Scientist: The target is a DUF324 domain-containing protein from Algoriphagus sp.: MTLKYEIQFFDYWHLSSGLSAGAKLDSSVTKDSNNIPYIPAKTIKGLVREMAEEFGDIEFLHQCYFENASLDEKTHKEIRTNKLQNNLYDIIASTKIENGIAVDDSLREIEVVIPMTLYGEILDIQTQNDCDKLVQCLKMIKRMGLNRNRGLGRCEFKEIK

The starting design is an 84-residue minibinder: QLEEIMEELLEAFEKAYEENKDPNVFLRFMLLVYRFVKRIIEEEREEEGEEEDEEDEEEVKEFTRRYFREFYRNFIRLMREERQ

Co-folded model of the target and the binder:
């Protein structure tokens, strides 16, 4: 059986690509081949696994196939065909904070994505009970990304019927 | 005027957001602004007997980016306050 879901981001968000952006930008956002942001399946599965470990039961995840989460096709097509990708991103300043005080000369630029909703699917779910566990795990995920700026990556997962 | 059109688009955005609290409305709003500004420029070029070029396309994108950036920065602040 298949579980369809959406991820609603209510703030700027940043999911590191794992690739160096050079000296100019500390880290870049994960982007697909059209330079549109998405969330890799392995990131979603890793977060679900972390939630499932709180239950003490991760066995049901072995059979599941996670897809990437991305914009709906209509929106994705309009952005790529009109070359609007640059409007999806912003650069914000971030300073290192020590003891409640900004550290001088620690100003850095961080690429972020604007609020949006992404869509994903989990395939090959064996039983309804496994599906119910997946939904519970998804609902426990409230923040995504490794950036230390407060307020970034706030999200909610919702099942799509 | 352009300002009146932008106010109408903003009102439509606020209504859509209040109905659903779906952050995807930010993207829909950005796309609406893009389409309206693009149409305005296309109409100006038709009246002049010209077609759009790369400078027009960049003007549309830059206007959309500038306007939309101010808008979403303010609205993100409001959404953070609603979480309390």
């Amino acid at each position: 059986m298949t579980l369809k879901y959406e991820i609603q981001f209510f703030d700027y968000w940043h999911l590191s690509s794992g690739l160096s952006a050079g000296a100019k930008l500390d880290s870049s956002v994960t982007k697909d081949s059209n330079n549109i942001p998405y969330i890799p399946a392995k990131t979603i599965k890793g977060l679900v696994r972390e939630m499932a470990e709180e239950f003490g039961d991760i066995e049901f995840l072995h059979q599941c196939y996670f897809e990437n989460a991305s914009l709906d096709e209509k929106t994705h097509k309009e952005i790529r065909t009109n070359k609007l990708q640059n409007n999806l991103y912003d650069i914000i300043a971030s300073t290192k904070i020590e003891n409640g005080i900004a550290v001088d000369d620690s100003l850095r630029e961080i690429e972020v994505v604007i609020p949006m909703t992404l869509y994903g699917e989990i395939l090959d779910i064996q039983t309804q009970n496994d599906c119910d566990k997946l939904v519970q795990c998804l609902k426990m995920i409230k923040r995504m990304g490794l950036n230390r700026n407060r307020g970034l990556g706030r999200c909610e997962f919702k099942e799509i019927k | 005027q352009l300002e009146e059109i932008m106010e109408e688009l903003l009102e439509a955005f606020e209504k859509a957001y209040e109905e659903n609290k779906d952050p995807n409305v930010f993207l829909r709003f950005m796309l609406l602004v893009y389409r309206f500004v693009k149409r305005i420029i296309e109409e100006e070029r038709e009246e002049e007997g010209e077609e759009e070029d790369e400078e027009d396309e960049e003007e549309v994108k830059e206007f959309t980016r500038r306007y939309f950036r101010e808008f979403y920065r303010n609205f993100i602040r409001l959404m953070r306050e609603e979480r309390q």

Where does it sit?

Colleague: Its second helix lies against target residues including L71, E78, N82 and L84, and its third covers Y12, D90, I114 and P115. The binder loop before the second helix meets target Q8 to F10 and P115 to T117. All structures and binding effects here are computed, not measured. Every edit is made on the best binder so far, the template.

Scientist: Binder P23, in that loop, nestles against target Q8, F9, F10, P115 and M116. Does P23S reduce the binder's hold?

Colleague: Yes, the predicted hold is greatly reduced. The variant cannot be placed reliably, so its contacts are unknown. Serine probably lacks both the nonpolar surface and the backbone rigidity that proline supplies.

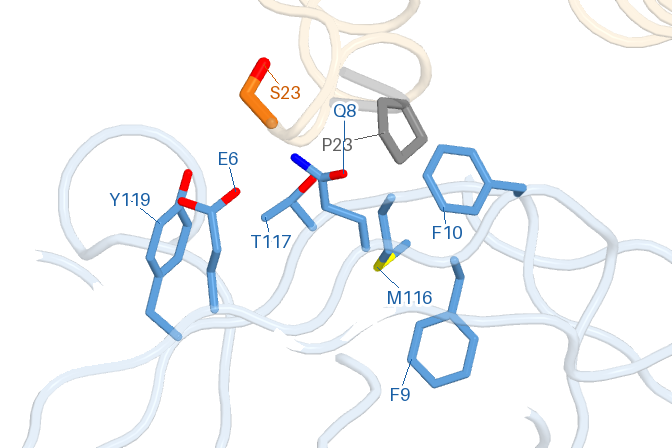
P23S overlaid on the template's pose near target Q8, F9 and F10, with the old side chain gray, the new one orange and target residues blue. Dashes in these pictures mark polar contacts in a single prediction; some don't hold up in repeat predictions, and the text doesn't count them.

Scientist: F26, on the binder's second helix, rests on target P115. Does the F26H variant hold on more tightly?

Colleague: Seemingly not; its modelled grip loosens. Histidine hydrogen-bonds to the P115 backbone, while binder D22 loses its bond to target T117. A polar bond may be poor compensation for a nonpolar ring lying against proline.

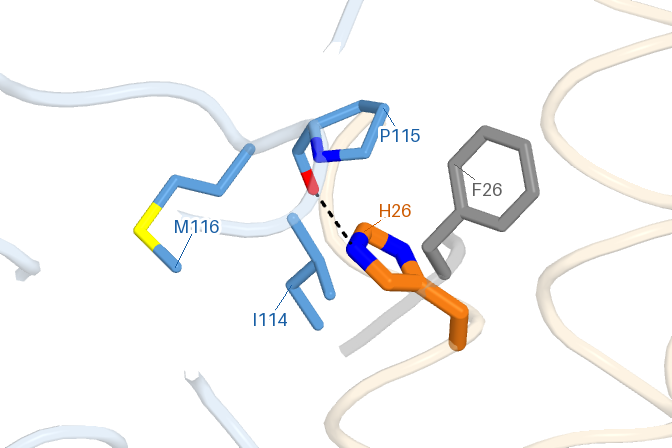
F26H beside target I114, P115 and M116.

Scientist: Binder Y34, on the second helix, touches target L84 and hydrogen-bonds to N82. Binder R80, on the third, forms a salt bridge with target D11. Does Y34M+R80K give better affinity than the template has?

Colleague: No, poorer predicted affinity. The binder shifts, with methionine against target N87 and lysine lacking a stable partner. Losing the tyrosine may unseat the helix, but the two edits cannot be judged separately.

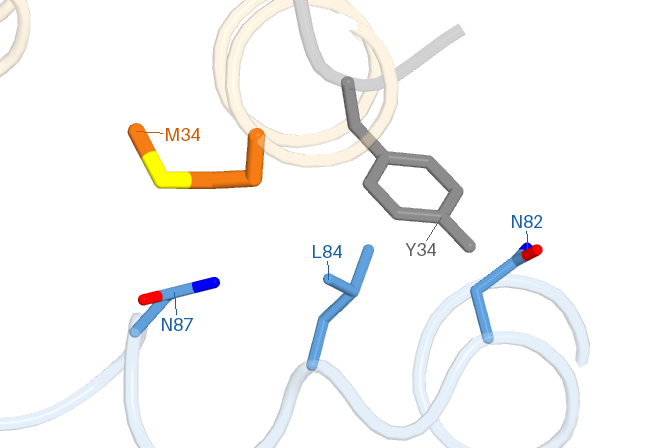
Y34M with target N82, L84 and N87.

Scientist: Consider L31M, on the second helix, where leucine leans on target E78. Does it raise, lower or preserve binding?

Colleague: It roughly preserves predicted binding, and the template stays. Methionine still meets E78; binder M30 gains contact with target L84, while binder Y34 loses its bond to N82. Either nonpolar side chain seems able to cover the glutamate's carbon stem.

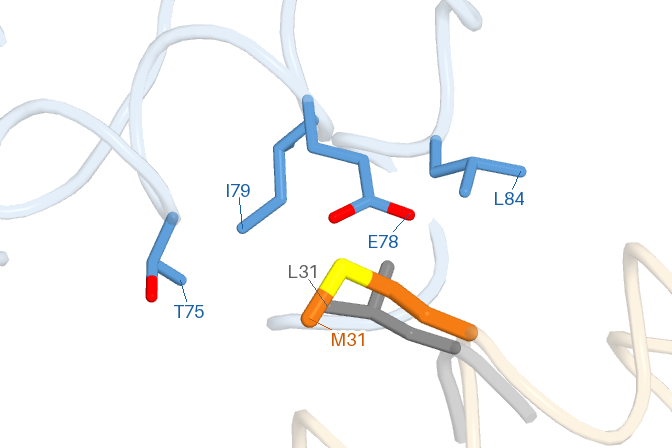
L31M among target T75, E78, I79 and L84.

Scientist: Next door, binder M30 touches target N87. Should M30I go into affinity maturation?

Colleague: No; it is predicted to undermine binding. Isoleucine keeps the N87 contact. Binder Y34 loses its bond to target N82, but that also happens harmlessly with L31M, so the contacts leave the decline unexplained.

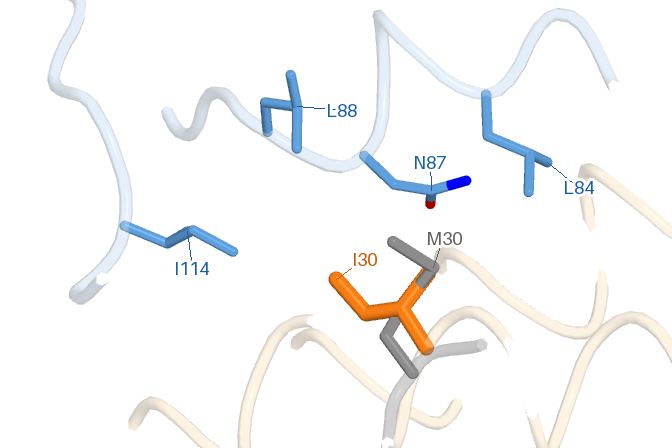
M30I near target L84, N87, L88 and I114.

Scientist: Return to binder R80 and its salt bridge with target D11. Determine whether binding rises after R80E.

Colleague: Yes, computed binding rises, and this becomes the template. Glutamate has no lasting target partner, so the bridge appears dispensable. Elsewhere, binder L27 reaches target T75, and the backbone of binder K61 bonds to target N87. The benefit may come indirectly, through how the helices settle.

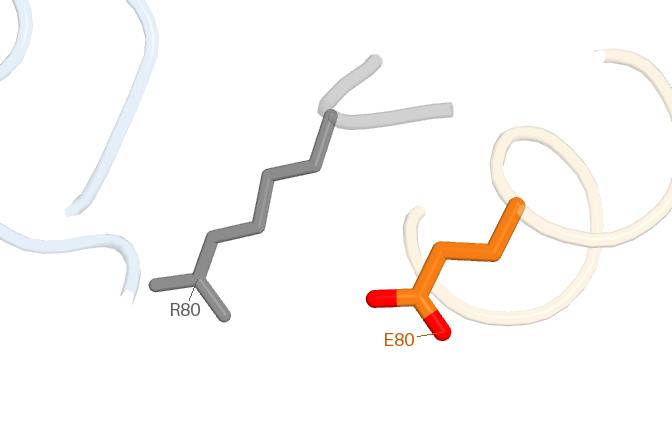
R80E, with the previous binder overlaid on the new pose and no target residue near enough to draw.

Scientist: Binder P23 now contacts target Q8, F9 and F10, while binder Y72, on the third helix, lies against Y12 and P115. Does P23Q+Y72F reduce the hold?

Colleague: Yes, the expected hold drops sharply, and no trustworthy placement emerges. Given P23S, losing proline is a plausible cause, though removing the tyrosine hydroxyl could contribute.

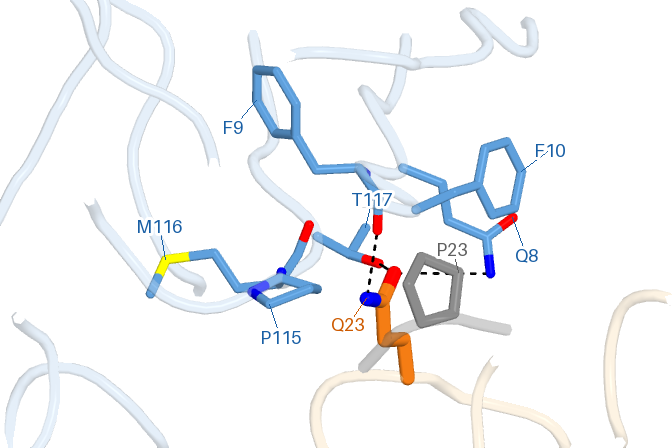
P23Q with target Q8, F9, F10 and P115.

Scientist: In the binder loop, D22 hydrogen-bonds to target T117. Does the D22H variant grip more tightly?

Colleague: Seemingly not; its predicted grip is far looser, and its position is too uncertain to assign contacts. The small, charged aspartate may help arrange the loop in a way the bulkier histidine cannot.

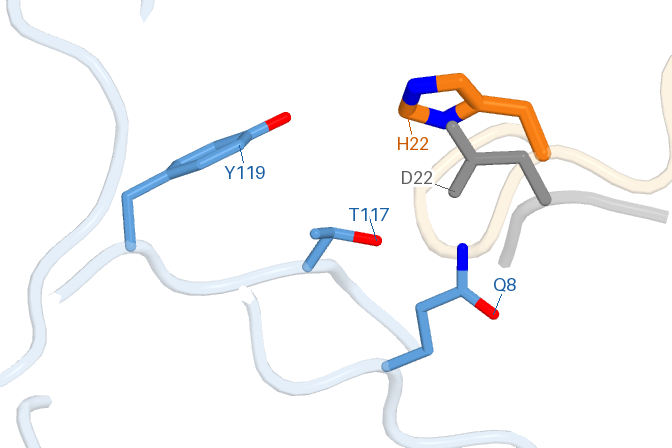
D22H overlaid on the template's pose near target Q8, T117 and Y119.

Scientist: Binder K61, on the third helix, bonds to the backbone of target N82 and K83, touches L84, and bonds through its own backbone to N87. Does K61M improve on the template's affinity?

Colleague: No, predicted affinity is much poorer. Methionine only grazes target N86 and N87. It has similar length but lacks the charged amino group, which probably anchors lysine to exposed backbone carbonyls.

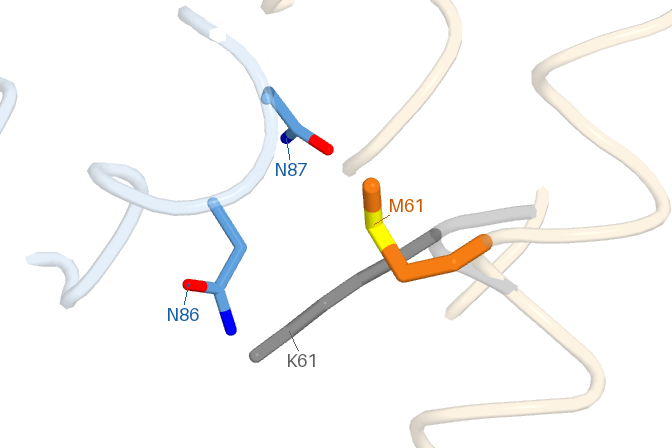
K61M near target N86 and N87, with the previous binder overlaid on the new pose.

Scientist: Consider K21R+F26Y. The loop lysine only brushes target F10, and the phenylalanine sits on P115. Does the pair raise, lower or preserve binding?

Colleague: It lowers modelled binding. Arginine merely skims target Q8 and F10, and tyrosine keeps no consistent contact. As with F26H, added polarity may suit P115 poorly, although the arginine's share is unknown.

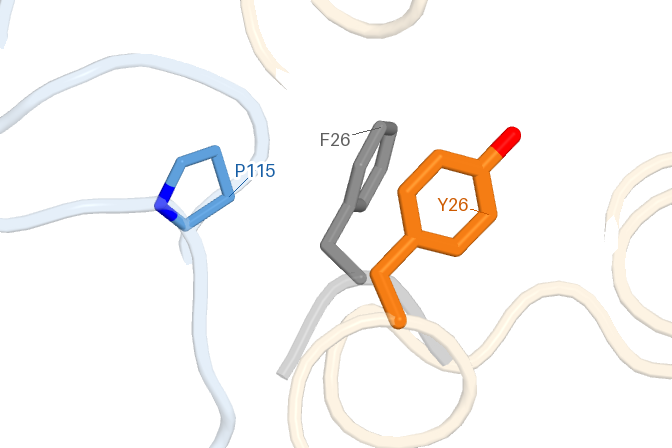
F26Y beside target P115.

Scientist: Binder L31 still leans on target E78. Should L31I go into affinity maturation?

Colleague: Yes; it is predicted to boost binding and joins the template. Isoleucine retains E78. Binder R65 gains contacts with target N86 and N87, and binder F75 with P115, although binder R35 loses its bridge to E78. Since methionine makes little difference here, branching near the backbone may be what seats the helix better.

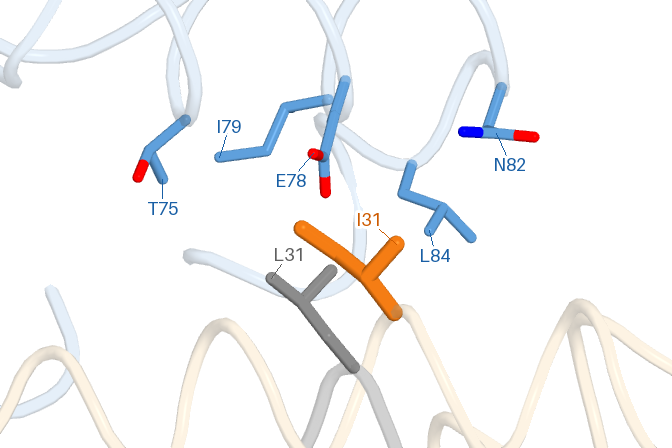
L31I among target T75, E78, I79, N82 and L84.

Scientist: Binder Y34 lies against target N82 and L84, while binder K61 touches K83 and bonds to its backbone. Determine whether binding rises after Y34F+K61N.

Colleague: No, computed binding falls steeply. Phenylalanine contacts target L84 and N87, but asparagine scarcely reaches N86 and N87. The resemblance to K61M suggests that the missing lysine matters, without clearing Y34F.

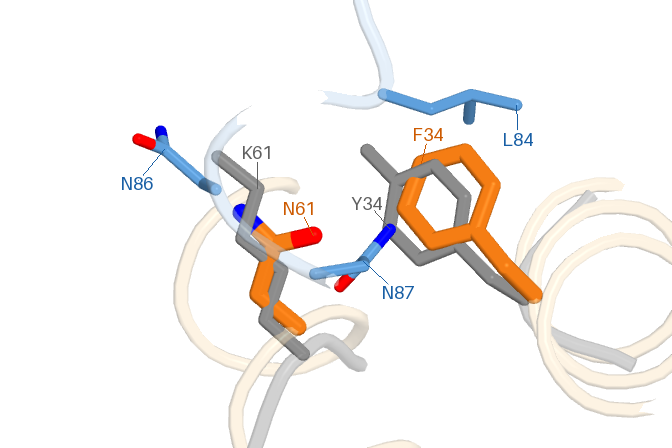
Y34F+K61N near target L84, N86 and N87, with the previous binder overlaid on the new pose.

Scientist: On the third helix, binder R65 bonds to the backbone of target N86 and touches N87, and binder F75 rests on P115. Does R65K+F75W reduce the hold?

Colleague: No, the predicted hold becomes firmer, and both edits enter the template. Lysine bonds to the backbones of target N86 and Y89, while tryptophan has no persistent target contact. Binder P23 also settles against target T117. Lysine's added bond could explain the gain, but tryptophan might act through the binder's internal packing, so neither gets sole credit.

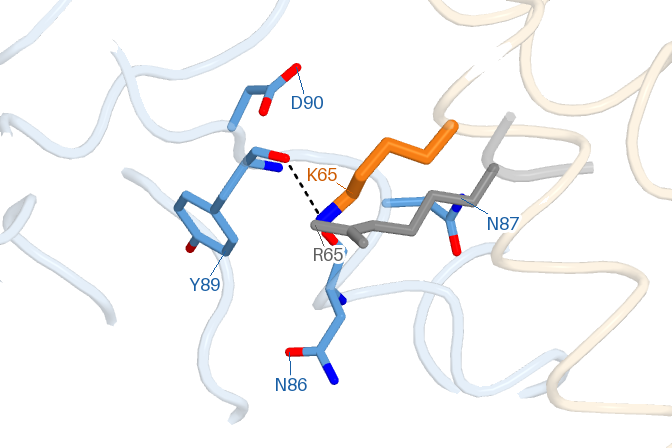
R65K with target N86, N87, Y89 and D90.

Scientist: Binder Y72 now hydrogen-bonds to target D11 and the F10 backbone, with its ring against Y12 and P115. Does the Y72K variant hold on more tightly?

Colleague: Seemingly not; its modelled grip loosens greatly. The binder shifts, and lysine forms a salt bridge with target D90, touches I114 and bonds to the N87 and Y89 backbones. These new links apparently cannot replace an aromatic ring fitted against Y12 and P115.

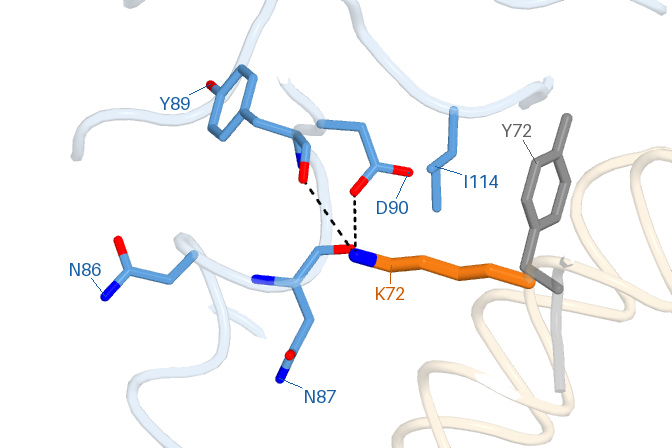
Y72K near target N87, Y89, D90 and I114, with the previous binder overlaid on the new pose.

Scientist: In the loop, binder N24 touches target T117 and bonds to its backbone. Does N24Q give better affinity than the template has?

Colleague: No, predicted affinity is about equal, so the template stays. Glutamine keeps hold of T117 and adds a bond to target D72, but binder P23 loses its T117 contacts. The gains and losses may cancel.

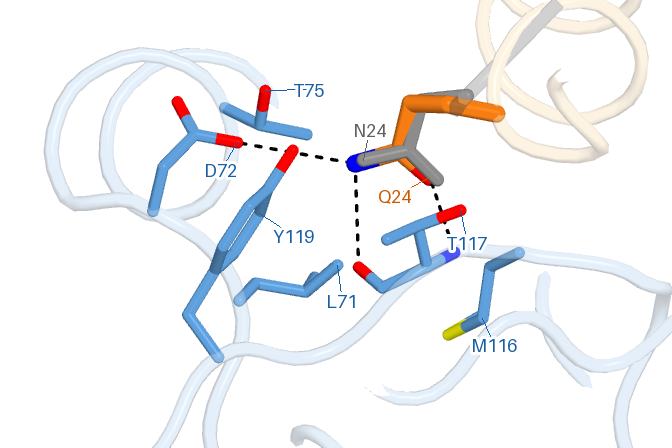
N24Q near target L71, D72, M116 and T117.

Scientist: Which design is best overall?

Colleague: L31I+R65K+F75W+R80E, which is predicted to bind far better than the start: QLEEIMEELLEAFEKAYEENKDPNVFLRFMILVYRFVKRIIEEEREEEGEEEDEEDEEEVKEFTKRYFREFYRNWIRLMEEERQ

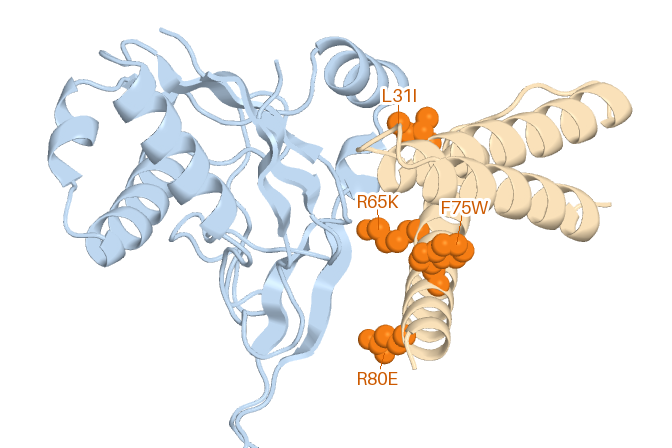
The final complex, with the target pale blue, the binder pale orange and the side chains changed by L31I+R65K+F75W+R80E as orange spheres.

Scientist: What does this target want from a binder?

Colleague: In the binder loop, the predictions favor a small acidic D22 and a rigid P23, with either asparagine or glutamine at 24. On the second helix they favor largely nonpolar packing: F26 on target P115, flexible M30 on N87 and I114, branched I31 on E78 and I79, and aromatic Y34 on N82 and L84.

On the third helix, they favor lysines at 61 and 65 reaching the target backbone, and tyrosine at 72 against target Y12 and P115. Glutamate is preferred to arginine at binder position 80, while binder K65 and W75 are supported only as a pair.

They argue against replacing binder D22, P23, K61 or Y72, putting a polar ring at 26, or using isoleucine at 30. Nor is a new hydrogen bond or salt bridge enough on its own: both F26H and Y72K gain one at the expense of aromatic packing, and both lose predicted affinity.